Biochemist: The target is a cupin domain-containing protein from Actinomycetota: MSNLFSNDDFSGTIDIAPGVRTRVLTRGSLMFSLVEIDDGAESPIHHHPEVQMGLVLEGAFERRQGDEVKILREGDGFYVPPDVPHGGRAIGGRCRILDVFSPPRDRYAKESETA

The starting design is an 86-residue minibinder: SELDKEAEEFAEKMKEAWKKATKEEKEIVKRNARIFAKYYPEEAKKLLKALEEDDEEGIYEALVEDLKSFGRKERRFLMNYMSYLL

Where do they meet?

Structural biologist: The structures and binding effects I describe are all computed, and however believable, remain unmeasured. The site centres on two target stretches, Asp15 to Pro18 and Glu42 to His47, mostly strand with accessible backbone. Binder helix 2 lies mainly against the second stretch, helix 5 spans both, and binder Tyr84 reaches in from a loop.

Biochemist: Taking that design as the parent sequence, what do the binder mutations Ile35His and Asn80Trp do?

Structural biologist: Ile35 rests against target Glu42, while Asn80 hydrogen-bonds to the target's Ile16 backbone and Arg107. The variant ranks worse. His35 adds a hydrogen bond to Glu42, but Trp80 trades both of its bonds for packing against target Ile16, Pro44, His46 and Arg107. Bulk may be a poor substitute for those bonds.

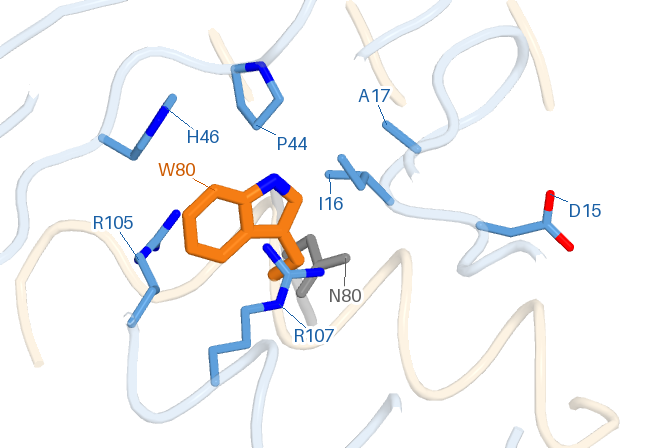
Asn80Trp near target Ile16, Pro44, His46 and Arg107, with the old side chain gray, the new one orange and target residues blue. These views use one predicted model apiece and draw its polar contacts as dashes; the description keeps to bonds found in a majority of the models.

Biochemist: What about Arg31Met with Phe77Ile?

Structural biologist: Arg31 forms a salt bridge with target Glu42 and lies against the similarly charged Arg64; Phe77 covers target Asp15 through Pro18. This pair ranks worse. Met31 touches only target Ile45, and Ile77 only Ala17 and Pro18, so either lost polar contact or reduced coverage could be responsible.

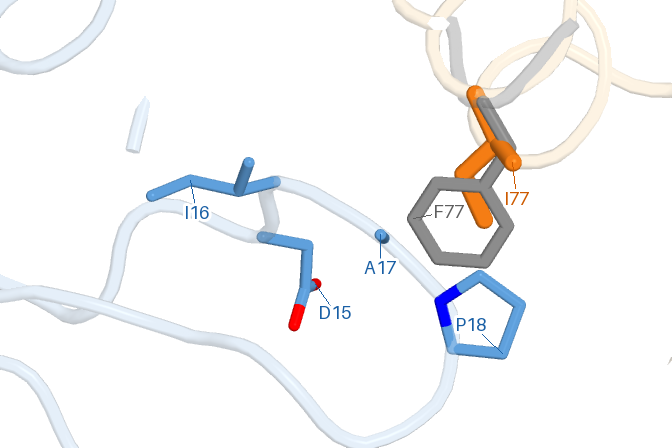
Phe77Ile beside target Asp15, Ile16, Ala17 and Pro18.

Biochemist: And Ile35Val with Phe77Tyr?

Structural biologist: Ile35 meets target Glu42, and Phe77 the target's Asp15 to Pro18 stretch. The variant ranks better and becomes the parent sequence. Val35 still meets Glu42 and Tyr77 covers Ile16 through Pro18, although binder Lys73 loses its salt bridge to Asp15. The contacts don't explain the gain, and neither mutation can be credited alone.

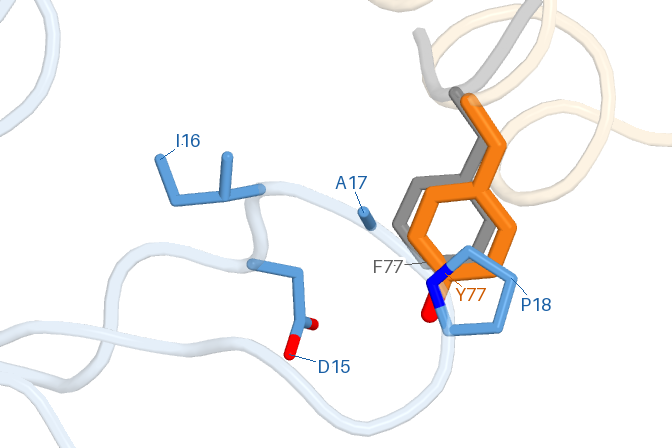
Phe77Tyr alongside target Asp15 through Pro18.

Biochemist: How do Asn32Pro and Tyr81Leu fare?

Structural biologist: Asn32 touches target Pro44 and hydrogen-bonds to the Ile45 backbone. Tyr81 lies against target Ala17, Pro18 and Pro44 and bonds to the Glu42 backbone. The result ranks far worse, with no reliable placement on the target. Neither new side chain can form those bonds, and proline probably disturbs helix 2.

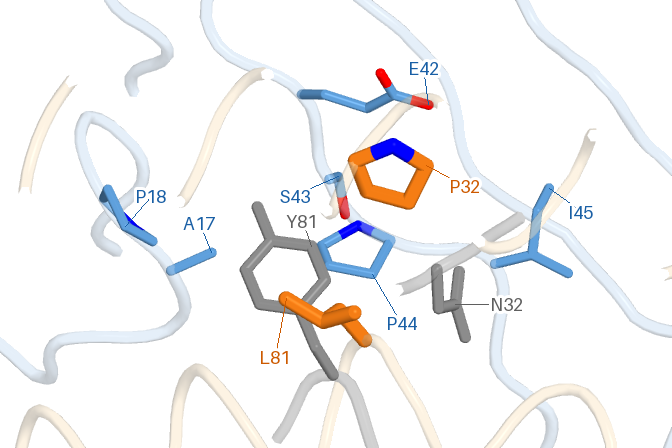
Tyr81Leu and Asn32Pro with target Ala17, Pro18, Glu42, Pro44 and Ile45.

Biochemist: What happens with Val35Ala and Tyr39Leu?

Structural biologist: Val35 contacts target Glu42, and Tyr39 target Pro18. Together the mutations rank far worse. Leu39 keeps Pro18, but Ala35 hardly reaches Glu42, and binder Arg31 loses its salt bridge there. The smaller side chains may leave that region poorly supported.

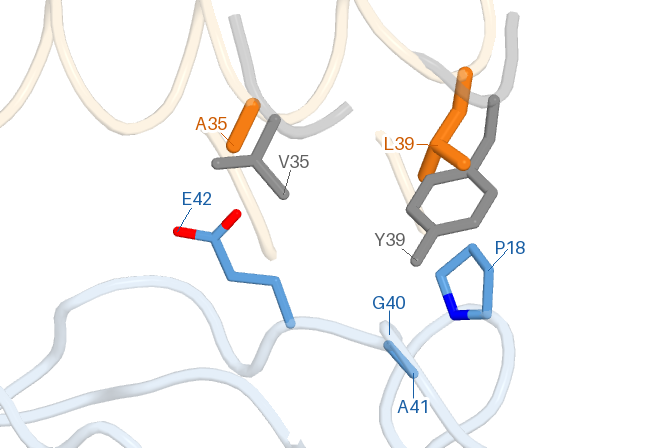
Tyr39Leu and Val35Ala near target Pro18 and Glu42.

Biochemist: And Ile28Tyr with Tyr77Phe?

Structural biologist: Ile28 sits against target Ile45, and Tyr77 along target Ile16 to Pro18. This ranks far worse, and the binder's position becomes uncertain. Since the starting design accommodates Phe77, I suspect that tyrosine is too bulky at 28.

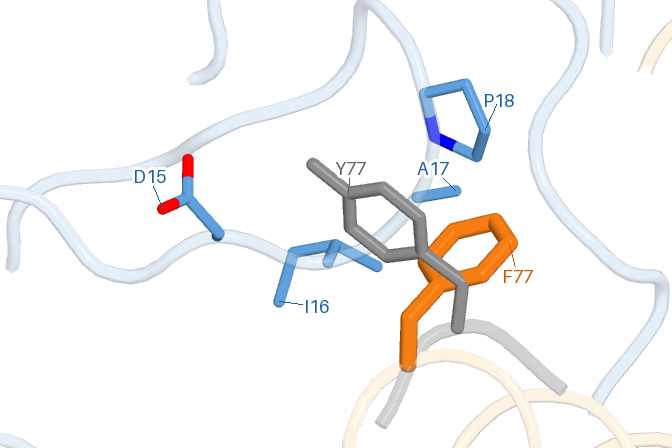
Tyr77Phe, overlaid on the parent's pose, beside target Asp15 through Pro18.

Biochemist: What do Asn32Ser and Asn80Gln do?

Structural biologist: Both asparagines hydrogen-bond to target backbone, Asn32 at Ile45 and Asn80 at Ile16. The variant ranks far worse. Ser32 only grazes Ile45, while Gln80 touches target Pro44 and retains a bond to target Arg107. Both backbone bonds disappear, suggesting that they depend on asparagine's particular reach.

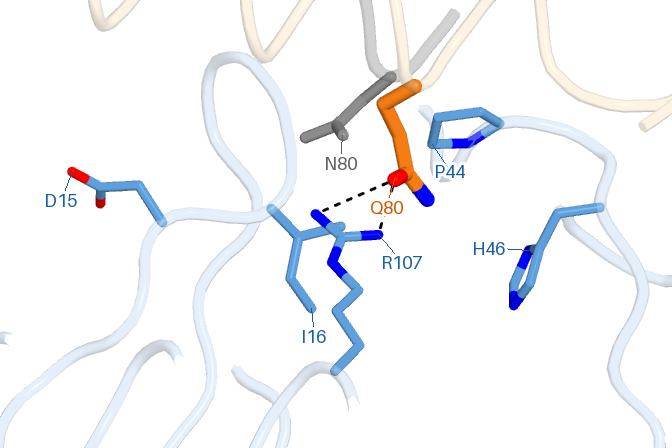
Asn80Gln among target Ile16, Pro44 and Arg107.

Biochemist: How about Arg31Tyr with Tyr77Met?

Structural biologist: Arg31 engages target Glu42 and Arg64, and Tyr77 covers target Ile16 to Pro18. The combination ranks far worse. Tyr31 hydrogen-bonds to Glu42 and Arg64, and binder Lys73 regains target Asp15, but Met77 loses Ile16. With contacts gained elsewhere, the missing ring at 77 seems the likelier cause.

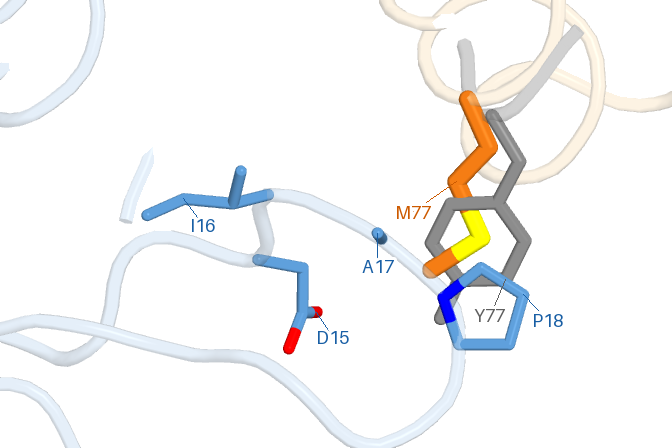
Tyr77Met next to target Asp15 through Pro18.

Biochemist: And Ile28Leu with Tyr84Lys?

Structural biologist: Ile28 touches target Ile45. Tyr84 nestles among target Ile45, His46, His47 and Pro85, its backbone bonding to His47. This variant ranks far worse and yields no dependable pose. A flexible, charged lysine probably cannot replace the ring's broad packing, though Leu28 may contribute.

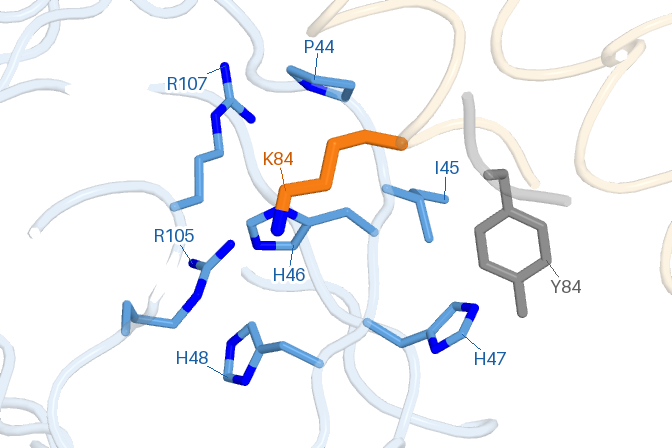
Tyr84Lys, overlaid on the parent's pose, near target Ile45, His46 and His47.

Biochemist: What about Tyr39Met and Tyr40Phe?

Structural biologist: Tyr39 leans on target Pro18, which Tyr40, in a binder loop, only brushes. The pair ranks worse. Met39 and Phe40 make much the same contacts as before, leaving the decline unexplained.

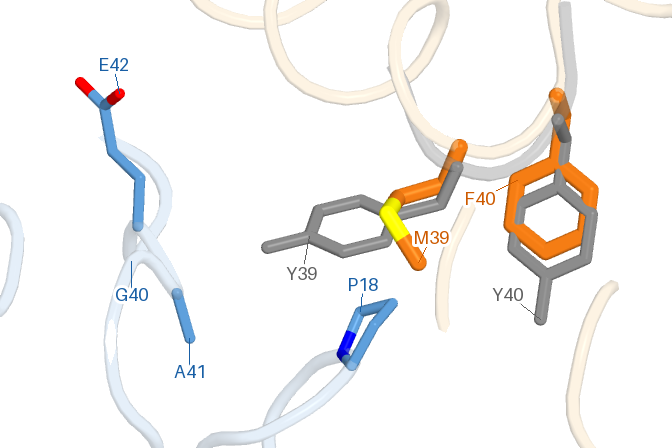
Tyr39Met and Tyr40Phe with target Pro18, Gly40, Ala41 and Glu42.

Biochemist: How does Arg31Val with Asn80Asp compare?

Structural biologist: Arg31 reaches target Glu42 and Arg64; Asn80 links the target's Ile16 backbone and Arg107. It ranks worse. Val31 contacts only target Ile45, and Asp80 forms a salt bridge with Arg107 but loses the backbone bond. Aspartate lacks asparagine's hydrogen-bond donor, and the new charge pair apparently cannot offset the combined losses.

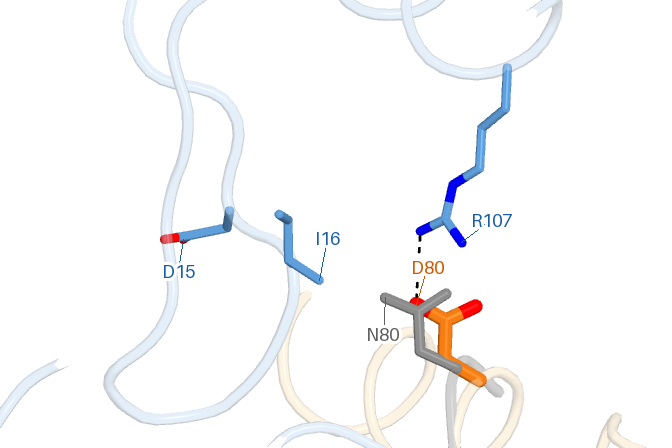
Asn80Asp beside target Asp15, Ile16 and Arg107.

Biochemist: And Arg31Lys with Asn32Gln?

Structural biologist: Arg31 pairs with target Glu42, and Asn32 bonds to the target's Ile45 backbone. The variant ranks far worse, with no trustworthy arrangement of the complex. Both charge and amide are preserved, so geometry is the likely problem, perhaps glutamine's extra length.

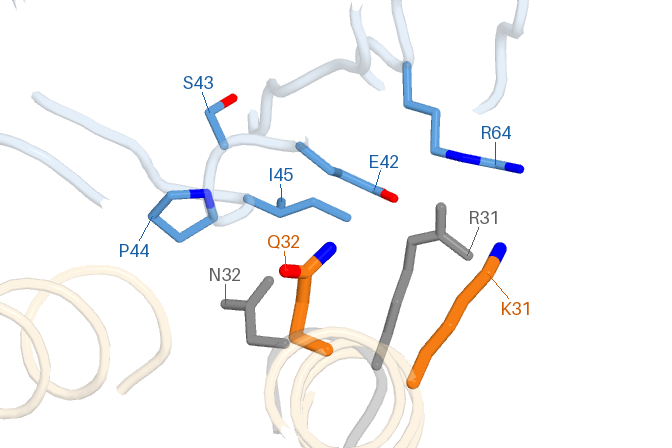
Asn32Gln and Arg31Lys, overlaid on the parent's pose, near target Glu42, Pro44, Ile45 and Arg64.

Biochemist: What comes of Glu24Lys with Arg31Tyr?

Structural biologist: Glu24, on helix 2, has no lasting target contact, while Arg31 pairs with target Glu42 close to the target's positive Arg64. This ranks better, and both mutations join the parent sequence. Lys24 forms a salt bridge with target Asp67. Tyr31 hydrogen-bonds to Glu42 and Arg64 and rests on target Ile45. Binder Ile28 also gains target Pro85, and binder Tyr39 bonds to the Glu42 backbone. Added attraction and relief of charge repulsion may both help.

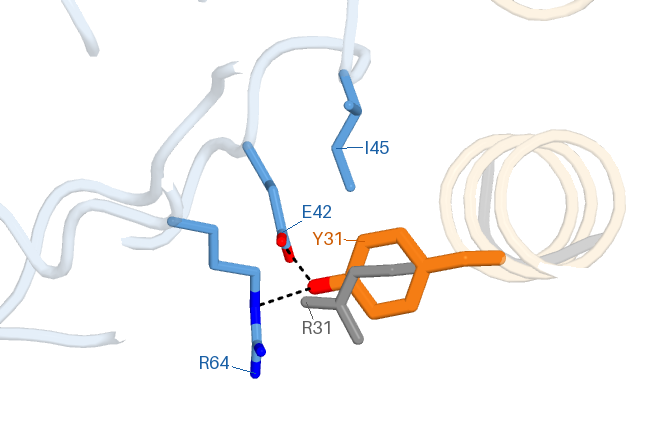
Arg31Tyr among target Glu42, Ile45 and Arg64.

Biochemist: How about Tyr77His and Tyr81Ile?

Structural biologist: Tyr77 covers target Ile16 to Pro18, and Tyr81 bridges both target stretches. Replacing them ranks far worse. His77 loses Ile16; Ile81 keeps target Ala17 and Pro44 but loses Pro18 and the bond to target Glu42's backbone, as does binder Tyr39 for that bond. The smaller residues probably cannot span this surface.

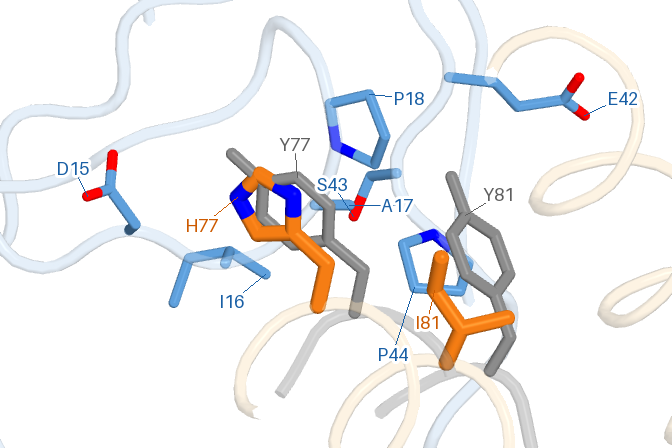
Tyr81Ile and Tyr77His with target Ile16, Ala17, Pro18, Glu42 and Pro44.

Biochemist: And Arg76Lys with Tyr81Leu?

Structural biologist: Arg76 bonds to the target's Asp15 backbone and pairs with its Glu111, near its Arg107. Tyr81 contacts target Ala17, Pro18, Glu42 and Pro44. The variant ranks far worse. Lys76 preserves both bonds, whereas Leu81 retains only Pro44, and binder Lys38 and Tyr39 lose their links to Glu42. That points toward position 81, without isolating it.

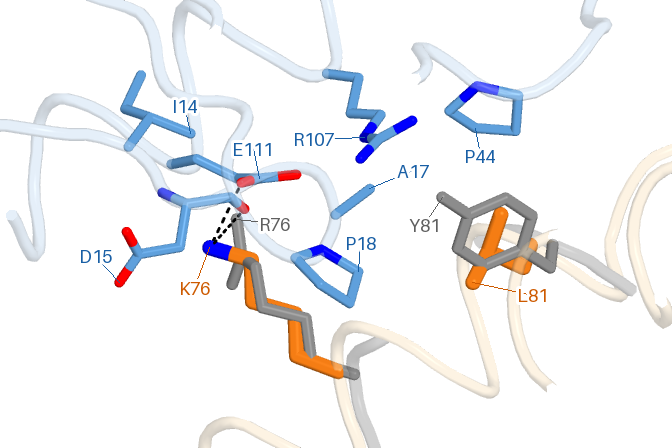
Tyr81Leu and Arg76Lys near target Asp15, Pro18, Pro44, Arg107 and Glu111.

Biochemist: What do Ser1Asn and Tyr77Ile do?

Structural biologist: Ser1, at the binder's tip, makes no persistent contact, and Tyr77 lies over target Ile16 to Pro18. This one ranks far worse. Asn1 stays unengaged and Ile77 touches Pro18 alone, so lost aromatic coverage is the probable cause.

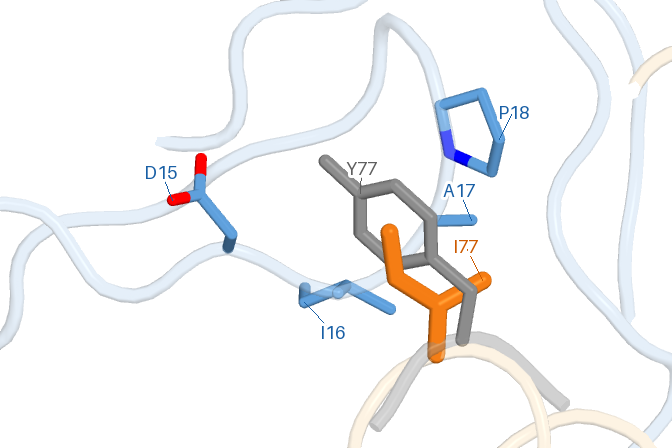
Tyr77Ile beside target Asp15 through Pro18.

Biochemist: What about Ile28Leu with Tyr31Arg?

Structural biologist: Ile28 contacts target Ile45 and Pro85, and Tyr31 bonds to target Glu42 and Arg64. The pair ranks far worse. Leu28 keeps the same partners. Arg31 restores the Glu42 salt bridge but puts positive charge beside Arg64 again, and binder Tyr39 loses its backbone bond. This suggests that tyrosine suits 31 better, though leucine's shape could also matter.

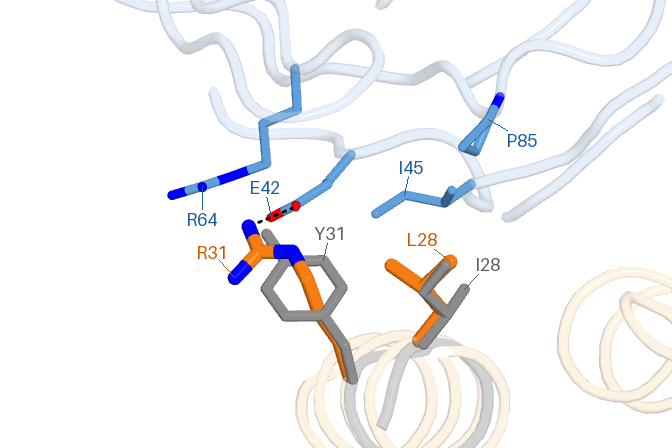
Tyr31Arg and Ile28Leu among target Glu42, Ile45, Arg64 and Pro85.

Biochemist: And Val35Ala with Tyr77Arg?

Structural biologist: Val35 meets target Glu42, and Tyr77 target Ile16 to Pro18. The variant ranks far worse, and the binder shifts. Ala35 still meets Glu42, but Arg77 merely skims target Asp15. Binder Lys24 loses target Asp67, and binder Asn80 moves its backbone bond from Ile16 to Asp15. Arginine seems ill suited to the nonpolar patch that the ring covers.

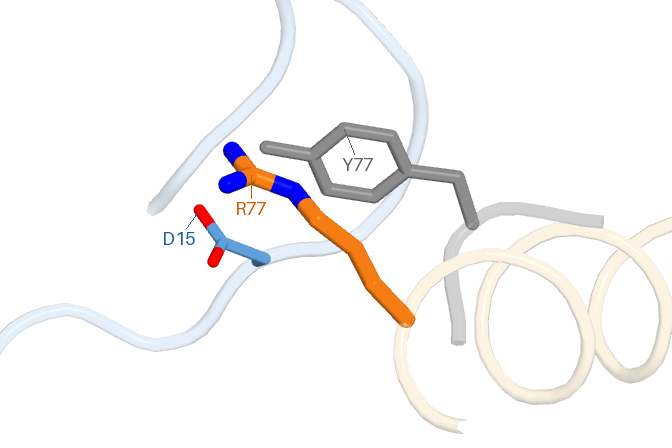
Tyr77Arg near target Asp15, with the parent binder overlaid on the new pose.

Biochemist: Which design is best overall?

Structural biologist: The one carrying Glu24Lys, Arg31Tyr, Ile35Val and Phe77Tyr. It ranks far better than the start, and its interface is confidently predicted.

Its sequence is: SELDKEAEEFAEKMKEAWKKATKKEKEIVKYNARVFAKYYPEEAKKLLKALEEDDEEGIYEALVEDLKSFGRKERRYLMNYMSYLL

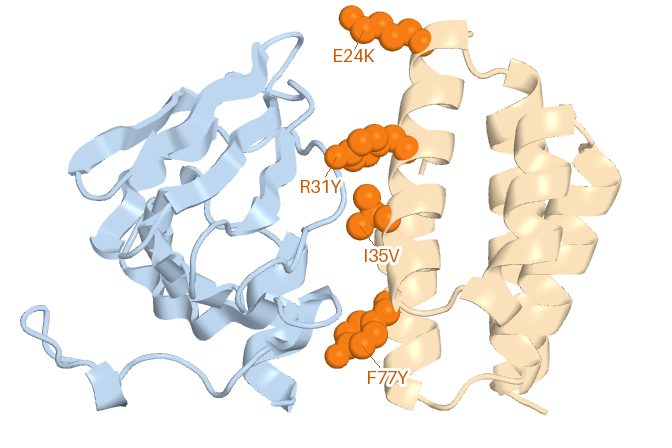
The whole final complex, with the target pale blue, the binder pale orange and side chains that differ from the start as orange spheres.

Biochemist: So what does this target want from a binder?

Structural biologist: The predictions favor aromatic packing combined with hydrogen bonds to target backbone, though paired mutations make each position's role an inference. On the binder, that means Tyr77 over target Ile16 to Pro18, Tyr81 bridging the two stretches, Tyr84 against target Ile45 to His47, and Tyr39 at target Pro18. Asparagines at 32 and 80 have the reach for the target's Ile45 and Ile16 backbone.

Along helix 2, they favor isoleucine at 28, valine at 35, a neutral tyrosine at 31 between target Glu42 and Arg64, and lysine at 24 facing target Asp67. They disfavor giving up the tyrosine rings, replacing either asparagine even with a close relative, adding bulk at 28, shrinking 35 to alanine, and placing positive charge beside target Arg64.